A binder at this site on a bacterial TusA-related sulfurtransferase faces a mixed surface: an exposed strand and its adjoining loop, where aliphatic side chains lie among acidic and basic ones. It has to cover the nonpolar groups without leaving the nearby charges short of water or a partner.

The target sequence is: MTEILDERGLSCPQPVLDTLKTLPSVQGGKLSVLVDTEAARENVARAAESKGWQLASVDEKDGDYTLHLVKKS

The starting binder is a nanobody (VHH): EVQLVESGGGVVQPGRSLRLSCAASGFTLSDYFNHWVRQAPGKGLEWIGNILRYGYTYYNPSLKSLVTISRDDSTNTLYLQMNSLRAEDTAIYYCARGDPRRASMPGIAYWGKGTLVTVSS

The two are predicted to dock like this:
């Protein structure tokens, strides 16, 4: 099961803070983060990259973004 | 008190479809990740899929073509639609409430008691 973190409806900086708290506990090296603003999309991706994760892809649906993060090997 | 009660299990012929229900009380389904999980006789737990706020669904890739998870917010009921049932789908099926914002197996704290589905000719 790929782990999922749903950060929709939260104001900055909360999506970034929650992502950074979650990354160390993710099992399997993959996390999908749901956000609903372009700012959160950019900031969550940047924060994850600063911690050794990479943005593999982004899905967009109805104004929501799903960031598919993978831990760099 | 948080409760999840599964129903709709029983004996069904191979190739048929079956819809399981999960009546939730003590919380609003749409505020949480909710999961379906099954356990075949003598086997470990197999995660089927989940549904989260606003109706997004995620599925076990090995089962994705056979199952559909849905939710009726007006009745606070979770559903599992299973199609083209096979003998290996014989299992106890559980619904479960996860965390409001994170889907992970360790984060599943509340489980129903399960409903048995037997696929047999």
């Amino acid at each position: 099961m790929t782990e999922i973190l749903d950060e929709r409806g939260l104001s900055c900086p909360q999506p970034v803070l929650d992502t950074l708290k979650t990354l160390p506990s993710v099992q399997g090296g993959k996390l999908s983060v749901l956000v609903d603003t372009e700012a959160a999309r950019e900031n969550v991706a940047r924060a994850a990259e600063s911690k050794g994760w990479q943005l593999a892809s982004v899905d967009e649906k109805d104004g929501d973004y799903t960031l598919h993060l993978v831990k760099k090997s | 008190e948080v409760q999840l009660v599964e129903s709709g299990g029983g004996v069904v012929q191979p190739g048929r479809s079956l819809r399981l229900s999960c009546a939730a009380s003590g919380f609003t389904l749409s505020d949480y990740f909710n999961h379906w999980v099954r356990q075949a006789p003598g086997k470990g737990l197999e995660w089927i899929g989940n549904i989260l706020r606003y109706g997004y669904t995620y599925y076990n890739p090995s089962l994705k073509s056979l199952v559909t998870i849905s939710r009726d917010d007006s009745t606070n009921t979770l559903y599992l639609q299973m199609n083209s049932l096979r003998a290996e789908d014989t299992a106890i099926y559980y619904c479960a409430r996860g965390d409001p914002r994170r889907a992970s197996m360790p984060g599943i704290a509340y489980w129903g008691k399960g409903t048995l589905v037997t696929v047999s000719s």

All structures and outcomes here come from prediction, and none from experiment. Residues are numbered sequentially along each chain, not by an antibody scheme.

In the starting model, the binder's CDR3 pairs with the backbone of the target strand at Ile4 and Asp6. CDR2 lies against target Arg8, and framework Trp47 rests on target Met1. Each round makes one or more swaps in the parent, the best design up to that point.

Round 1 makes A103S in CDR3, where the alanine lies against target Ile4 and shares a backbone hydrogen bond with it. The variant ranks lower than the parent and has no reliable modelled pose. Serine can form the same backbone bond, so its added bulk or polarity is the likelier cause.

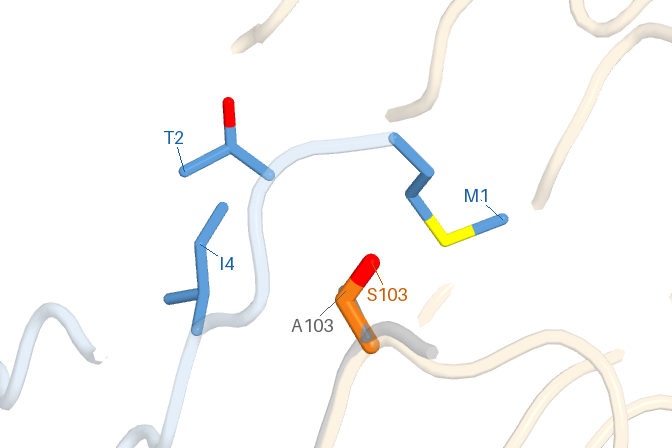
A103S beside target Met1, Thr2 and Ile4, with the old side chain gray, the new one orange and target residues blue. The close-ups each come from a single predicted structure, whose polar contacts are dashed; only those that persist from model to model count as bonds in the text.

Round 2 tests Y58D, replacing a CDR2 tyrosine that leans on target Ile4. The ranking is essentially unchanged, and the parent stays. Aspartate still reaches Ile4, although binder Tyr56 loses its contact with target Arg8 and its hydrogen bond to target Asp64. The ring seems dispensable in this background.

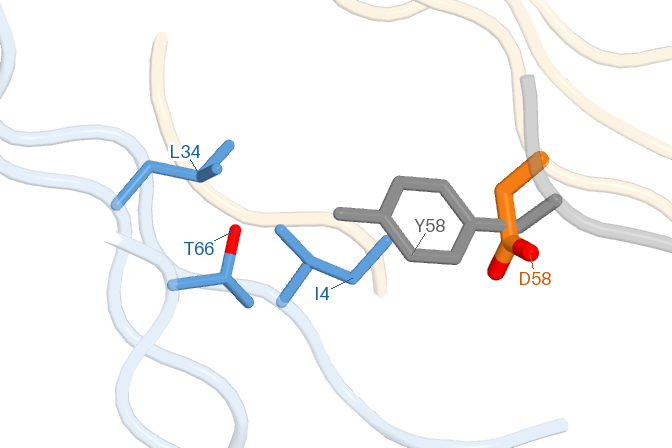
Y58D with target Ile4, Leu34 and Thr66.

In round 3, R101H replaces a CDR3 arginine that pairs backbone to backbone with target Asp6, also hydrogen-bonds to the main chain of Asp6 and Arg8, and touches Leu10. Predicted binding is weaker, with no dependable placement. Histidine is probably too short to reach the same backbone groups.

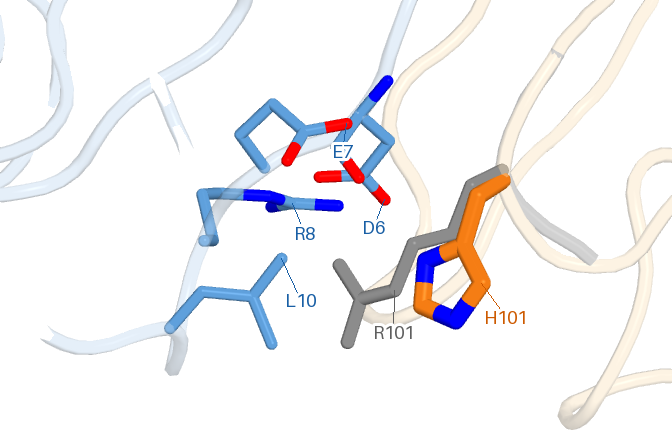
R101H with target Asp6, Glu7, Arg8 and Leu10.

Round 4 combines L52A, A103S and A109D. Leu52 in CDR2 grazes target Asp6, Arg8 and Leu34; in CDR3, Ala103 sits on target Ile4 and Ala109 has no lasting contact. The variant comes out far behind in the prediction, and its pose is uncertain. A103S is unfavorable alone, but the shares of the other swaps cannot be separated.

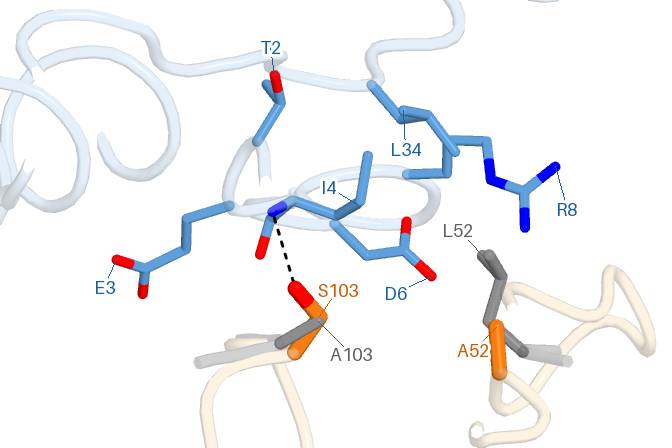
A103S and L52A with target Ile4, Asp6, Arg8 and Leu34.

Round 5 introduces R53L in CDR2, where arginine forms a salt bridge with target Asp6 and a hydrogen bond from its backbone to target Arg8. This is a much poorer predicted binder, with no settled pose. Leucine may fit badly among these charged groups because it offers neither charge nor side-chain hydrogen bonds.

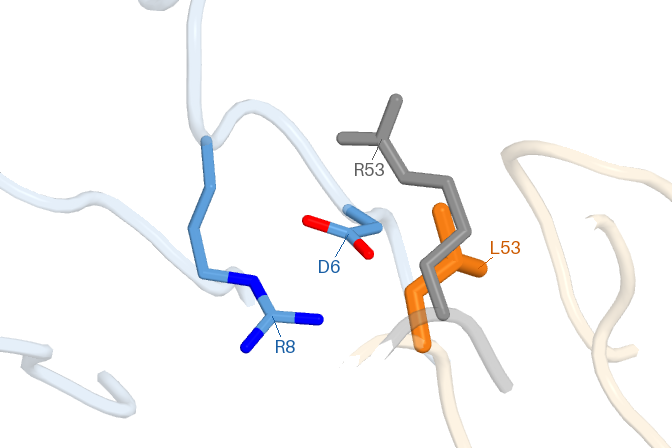
R53L with target Asp6 and Arg8.

Round 6 brings together R53K, Y58E and R101K, altering the binder's salt bridge to target Asp6, its ring on Ile4 and its bonds to the backbone of Asp6 and Arg8. The variant ranks far lower and cannot be placed with confidence. Lysine keeps the charge but lacks arginine's flat array of hydrogen-bond donors, which may matter, though no swap is isolated.

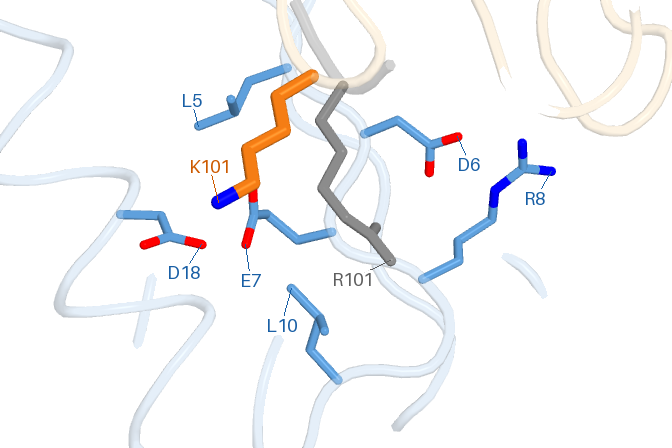
R101K, laid onto the parent's pose, with target Asp6, Arg8 and Leu10.

Round 7 applies F33M, R102H and A103I. Phe33 in CDR1 covers target Ile4 and Asp6, and binder Ala103 also meets Ile4. Arg102 in CDR3 forms a salt bridge with target Glu3 and reaches a helix, touching Thr22 and hydrogen-bonding to Ser25. Predicted binding is much weaker, and no clear pose emerges. Lost polar contacts or crowding at the strand could each contribute.

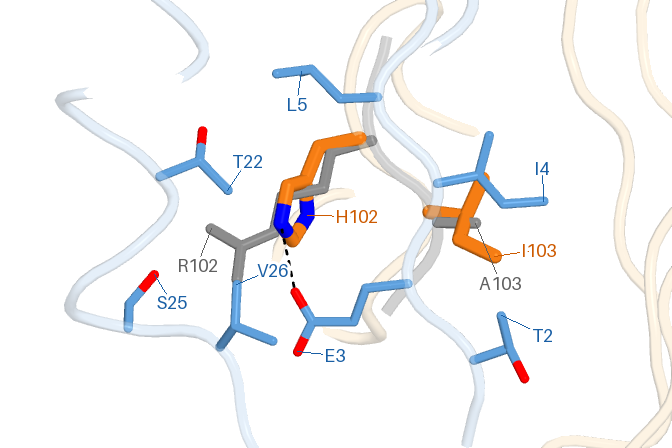
R102H and A103I with target Glu3, Ile4, Thr22 and Ser25.

In round 8 the swaps are Y56T, Y58D and M105F. Tyr56 in CDR2 lies on target Arg8 and Leu34 and hydrogen-bonds to Asp64, binder Tyr58 meets target Ile4, and Met105 in CDR3 meets target Met1. The design falls far behind in the prediction, its placement unresolved. Removing both rings may strip too much packing, but the rigid phenylalanine could also be responsible.

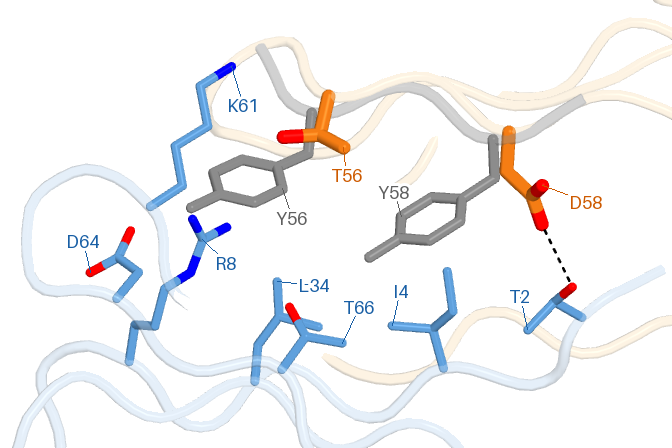
Y56T and Y58D with target Ile4, Arg8, Leu34 and Asp64.

Round 9 makes L52W, enlarging the CDR2 leucine that brushes target Asp6, Arg8 and Leu34. It ranks far below the parent. There is no trustworthy pose to inspect, but an indole plausibly needs more room than this position offers.

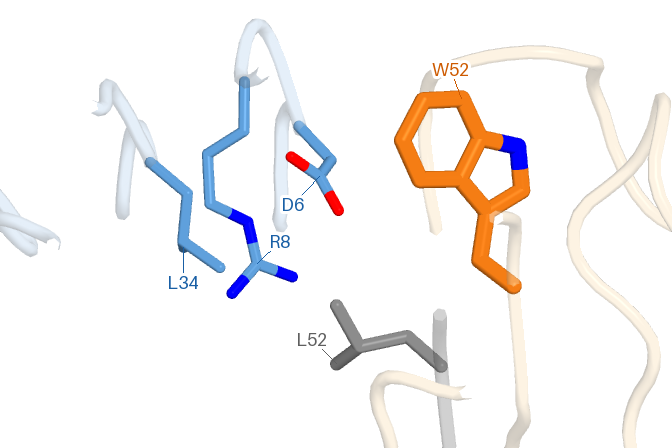
L52W with target Asp6, Arg8 and Leu34.

Round 10 tries A103N at the alanine paired with target Ile4. The result is a far poorer predicted binder without a defined pose. A larger, polar side chain may keep the two backbones apart.

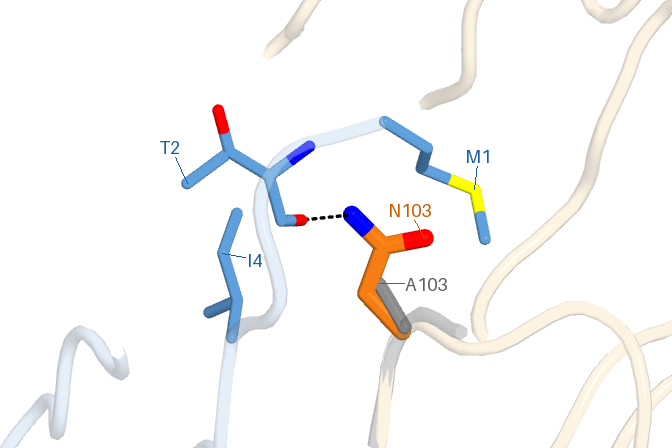
A103N with target Met1, Thr2 and Ile4.

In round 11, Y54F removes the hydroxyl from a CDR2 tyrosine resting on target Arg8. The variant ranks about level with the parent, which is retained. Phenylalanine keeps the contact, suggesting that the ring is what serves here.

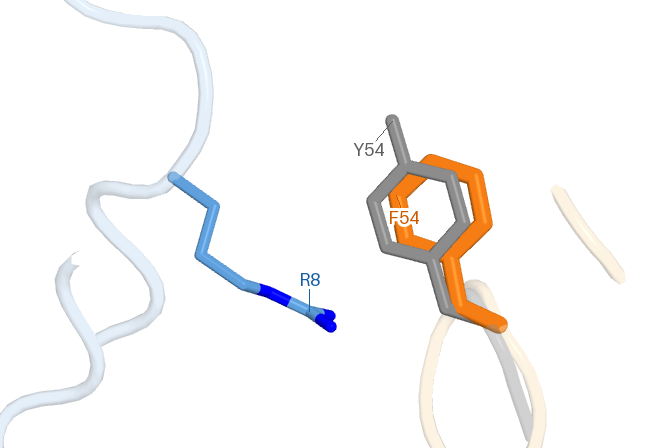
Y54F with target Arg8.

Round 12 tests A103V, a nonpolar replacement for the alanine against target Ile4. Predicted binding is far weaker, and the complex is poorly defined. Since serine, asparagine and valine all rank lower, size looks like a better explanation than polarity.

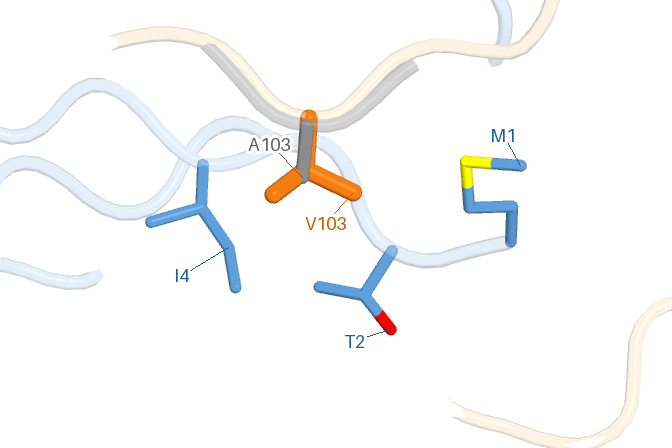
A103V with target Met1, Thr2 and Ile4.

Round 13 makes F33V, taking away the CDR1 ring over target Ile4 and Asp6. The variant ranks higher and becomes the parent. Valine has no persistent target contact, binder His35 now touches target Met1, and binder Arg53 loses its salt bridge to target Asp6. The interface may settle differently, but these contacts do not clearly explain the gain.

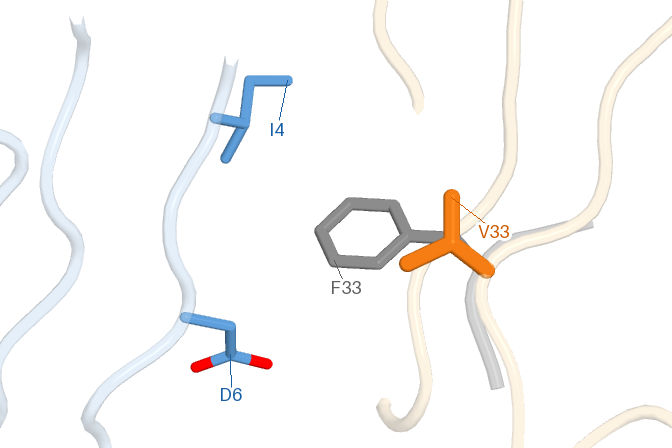
F33V with target Ile4 and Asp6.

Round 14 introduces L52D, where the leucine in this parent contacts target Ile4. The design comes out far behind in the prediction, with no reliable pose. In these surroundings, trading a nonpolar contact for a carboxylate near target Asp6 may carry an uncompensated cost.

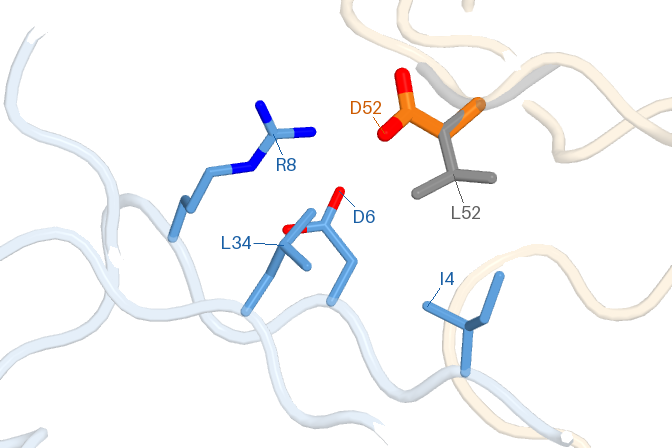
L52D, laid onto the parent's pose, with target Ile4, Asp6, Arg8 and Leu34.

Round 15 repeats Y58D on the Val33 parent, whose Tyr58 still leans on target Ile4. This time it ranks far lower, and the binder's position is uncertain. The variant differs from that of round 2 only at position 33, so binder Phe33 and Tyr58 may back each other up in covering Ile4.

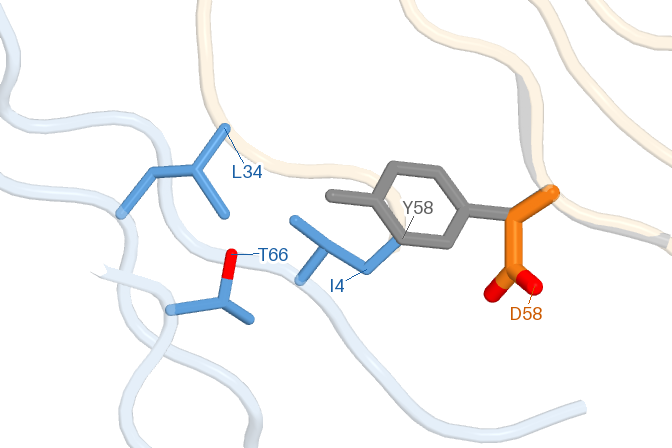
Y58D, laid onto the parent's pose, with target Ile4, Leu34 and Thr66.

In round 16, D99E lengthens an acidic CDR3 residue that has no stable contact with the target. The variant is a better predicted binder and is carried forward. Glutamate makes no stable contact either, while binder Leu52 gains one with target Asp6. The effect is presumably indirect, perhaps through the shape of the loop.

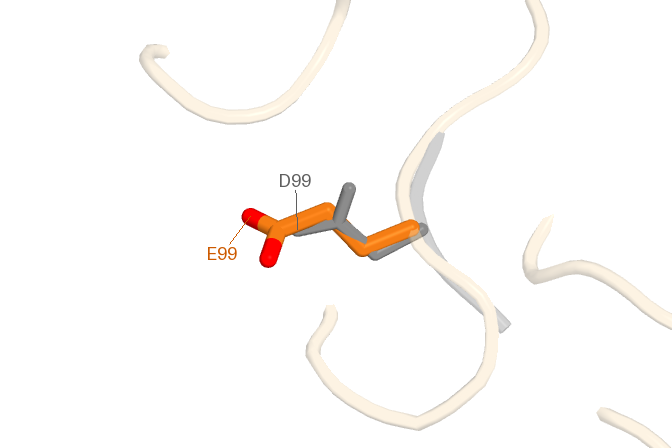
D99E, with no target residue near enough to be drawn.

Round 17 combines V33F, L52D and Y56T. In the parent, Val33 has no regular target contact, Leu52 touches target Ile4 and Asp6, and Tyr56 lies against target Arg8, Leu34 and Asp64, hydrogen-bonding to the last. The variant comes out ahead in the prediction, and all three swaps are kept.

The restored Phe33 covers target Ile4, and binder Asp52 forms a salt bridge with target Arg8 despite lying near the like charge of Asp6. Binder Thr56 makes no sustained contact, Arg53 regains its bridge to target Asp6, and Arg102 loses its bond to the backbone of target Ser25. Given round 14, aspartate appears to depend on its companions. The ring may replace the leucine's packing, and the smaller threonine may free Arg8 for pairing, but neither effect is isolated.

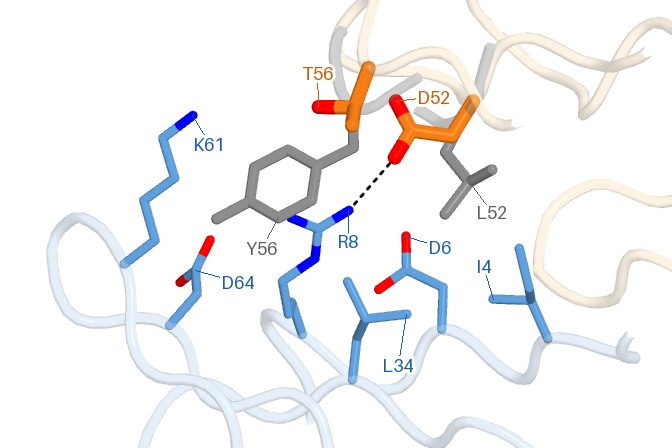
L52D and Y56T with target Ile4, Asp6, Arg8, Leu34 and Asp64.

The round 17 design is the best overall, ranking far above the start with a confidently predicted interface. It differs from the start by L52D, Y56T and D99E, and its sequence is: EVQLVESGGGVVQPGRSLRLSCAASGFTLSDYFNHWVRQAPGKGLEWIGNIDRYGTTYYNPSLKSLVTISRDDSTNTLYLQMNSLRAEDTAIYYCARGEPRRASMPGIAYWGKGTLVTVSS

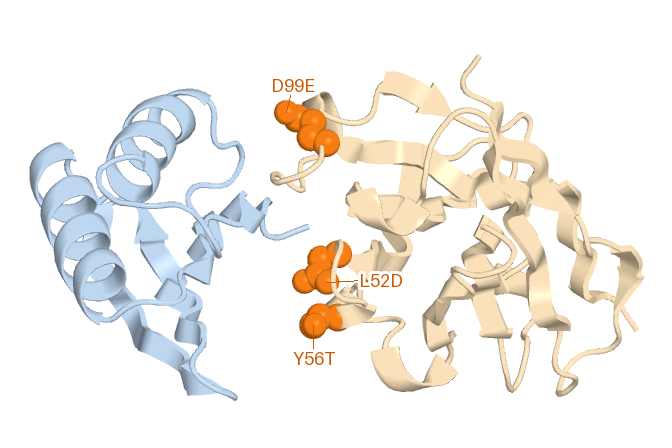
The whole final complex, with the target pale blue, the binder pale orange and side chains that differ from the start as orange spheres.

The predictions favor a binder whose CDR3 pairs closely with the target strand, using a small alanine at 103 against target Ile4 and an arginine at 101 for the backbone of target Asp6 and Arg8. The best design also keeps Arg102 for target Glu3, Thr22 and Ser25, and Trp47 and Met105 around target Met1, although none of these is tested alone. Target Ile4 appears to need an aromatic ring from binder position 33 or 58. For the charged target pair Asp6 and Arg8, the predictions favor arginine at binder position 53 and accept either tyrosine or phenylalanine at 54. Aspartate at 52 is favored only in the design that also has Phe33, Thr56 and Glu99, and glutamate is preferred to aspartate at 99. The predictions disfavor enlarging position 103, putting tryptophan at 52, shortening the interface arginines, and removing both rings from over target Ile4.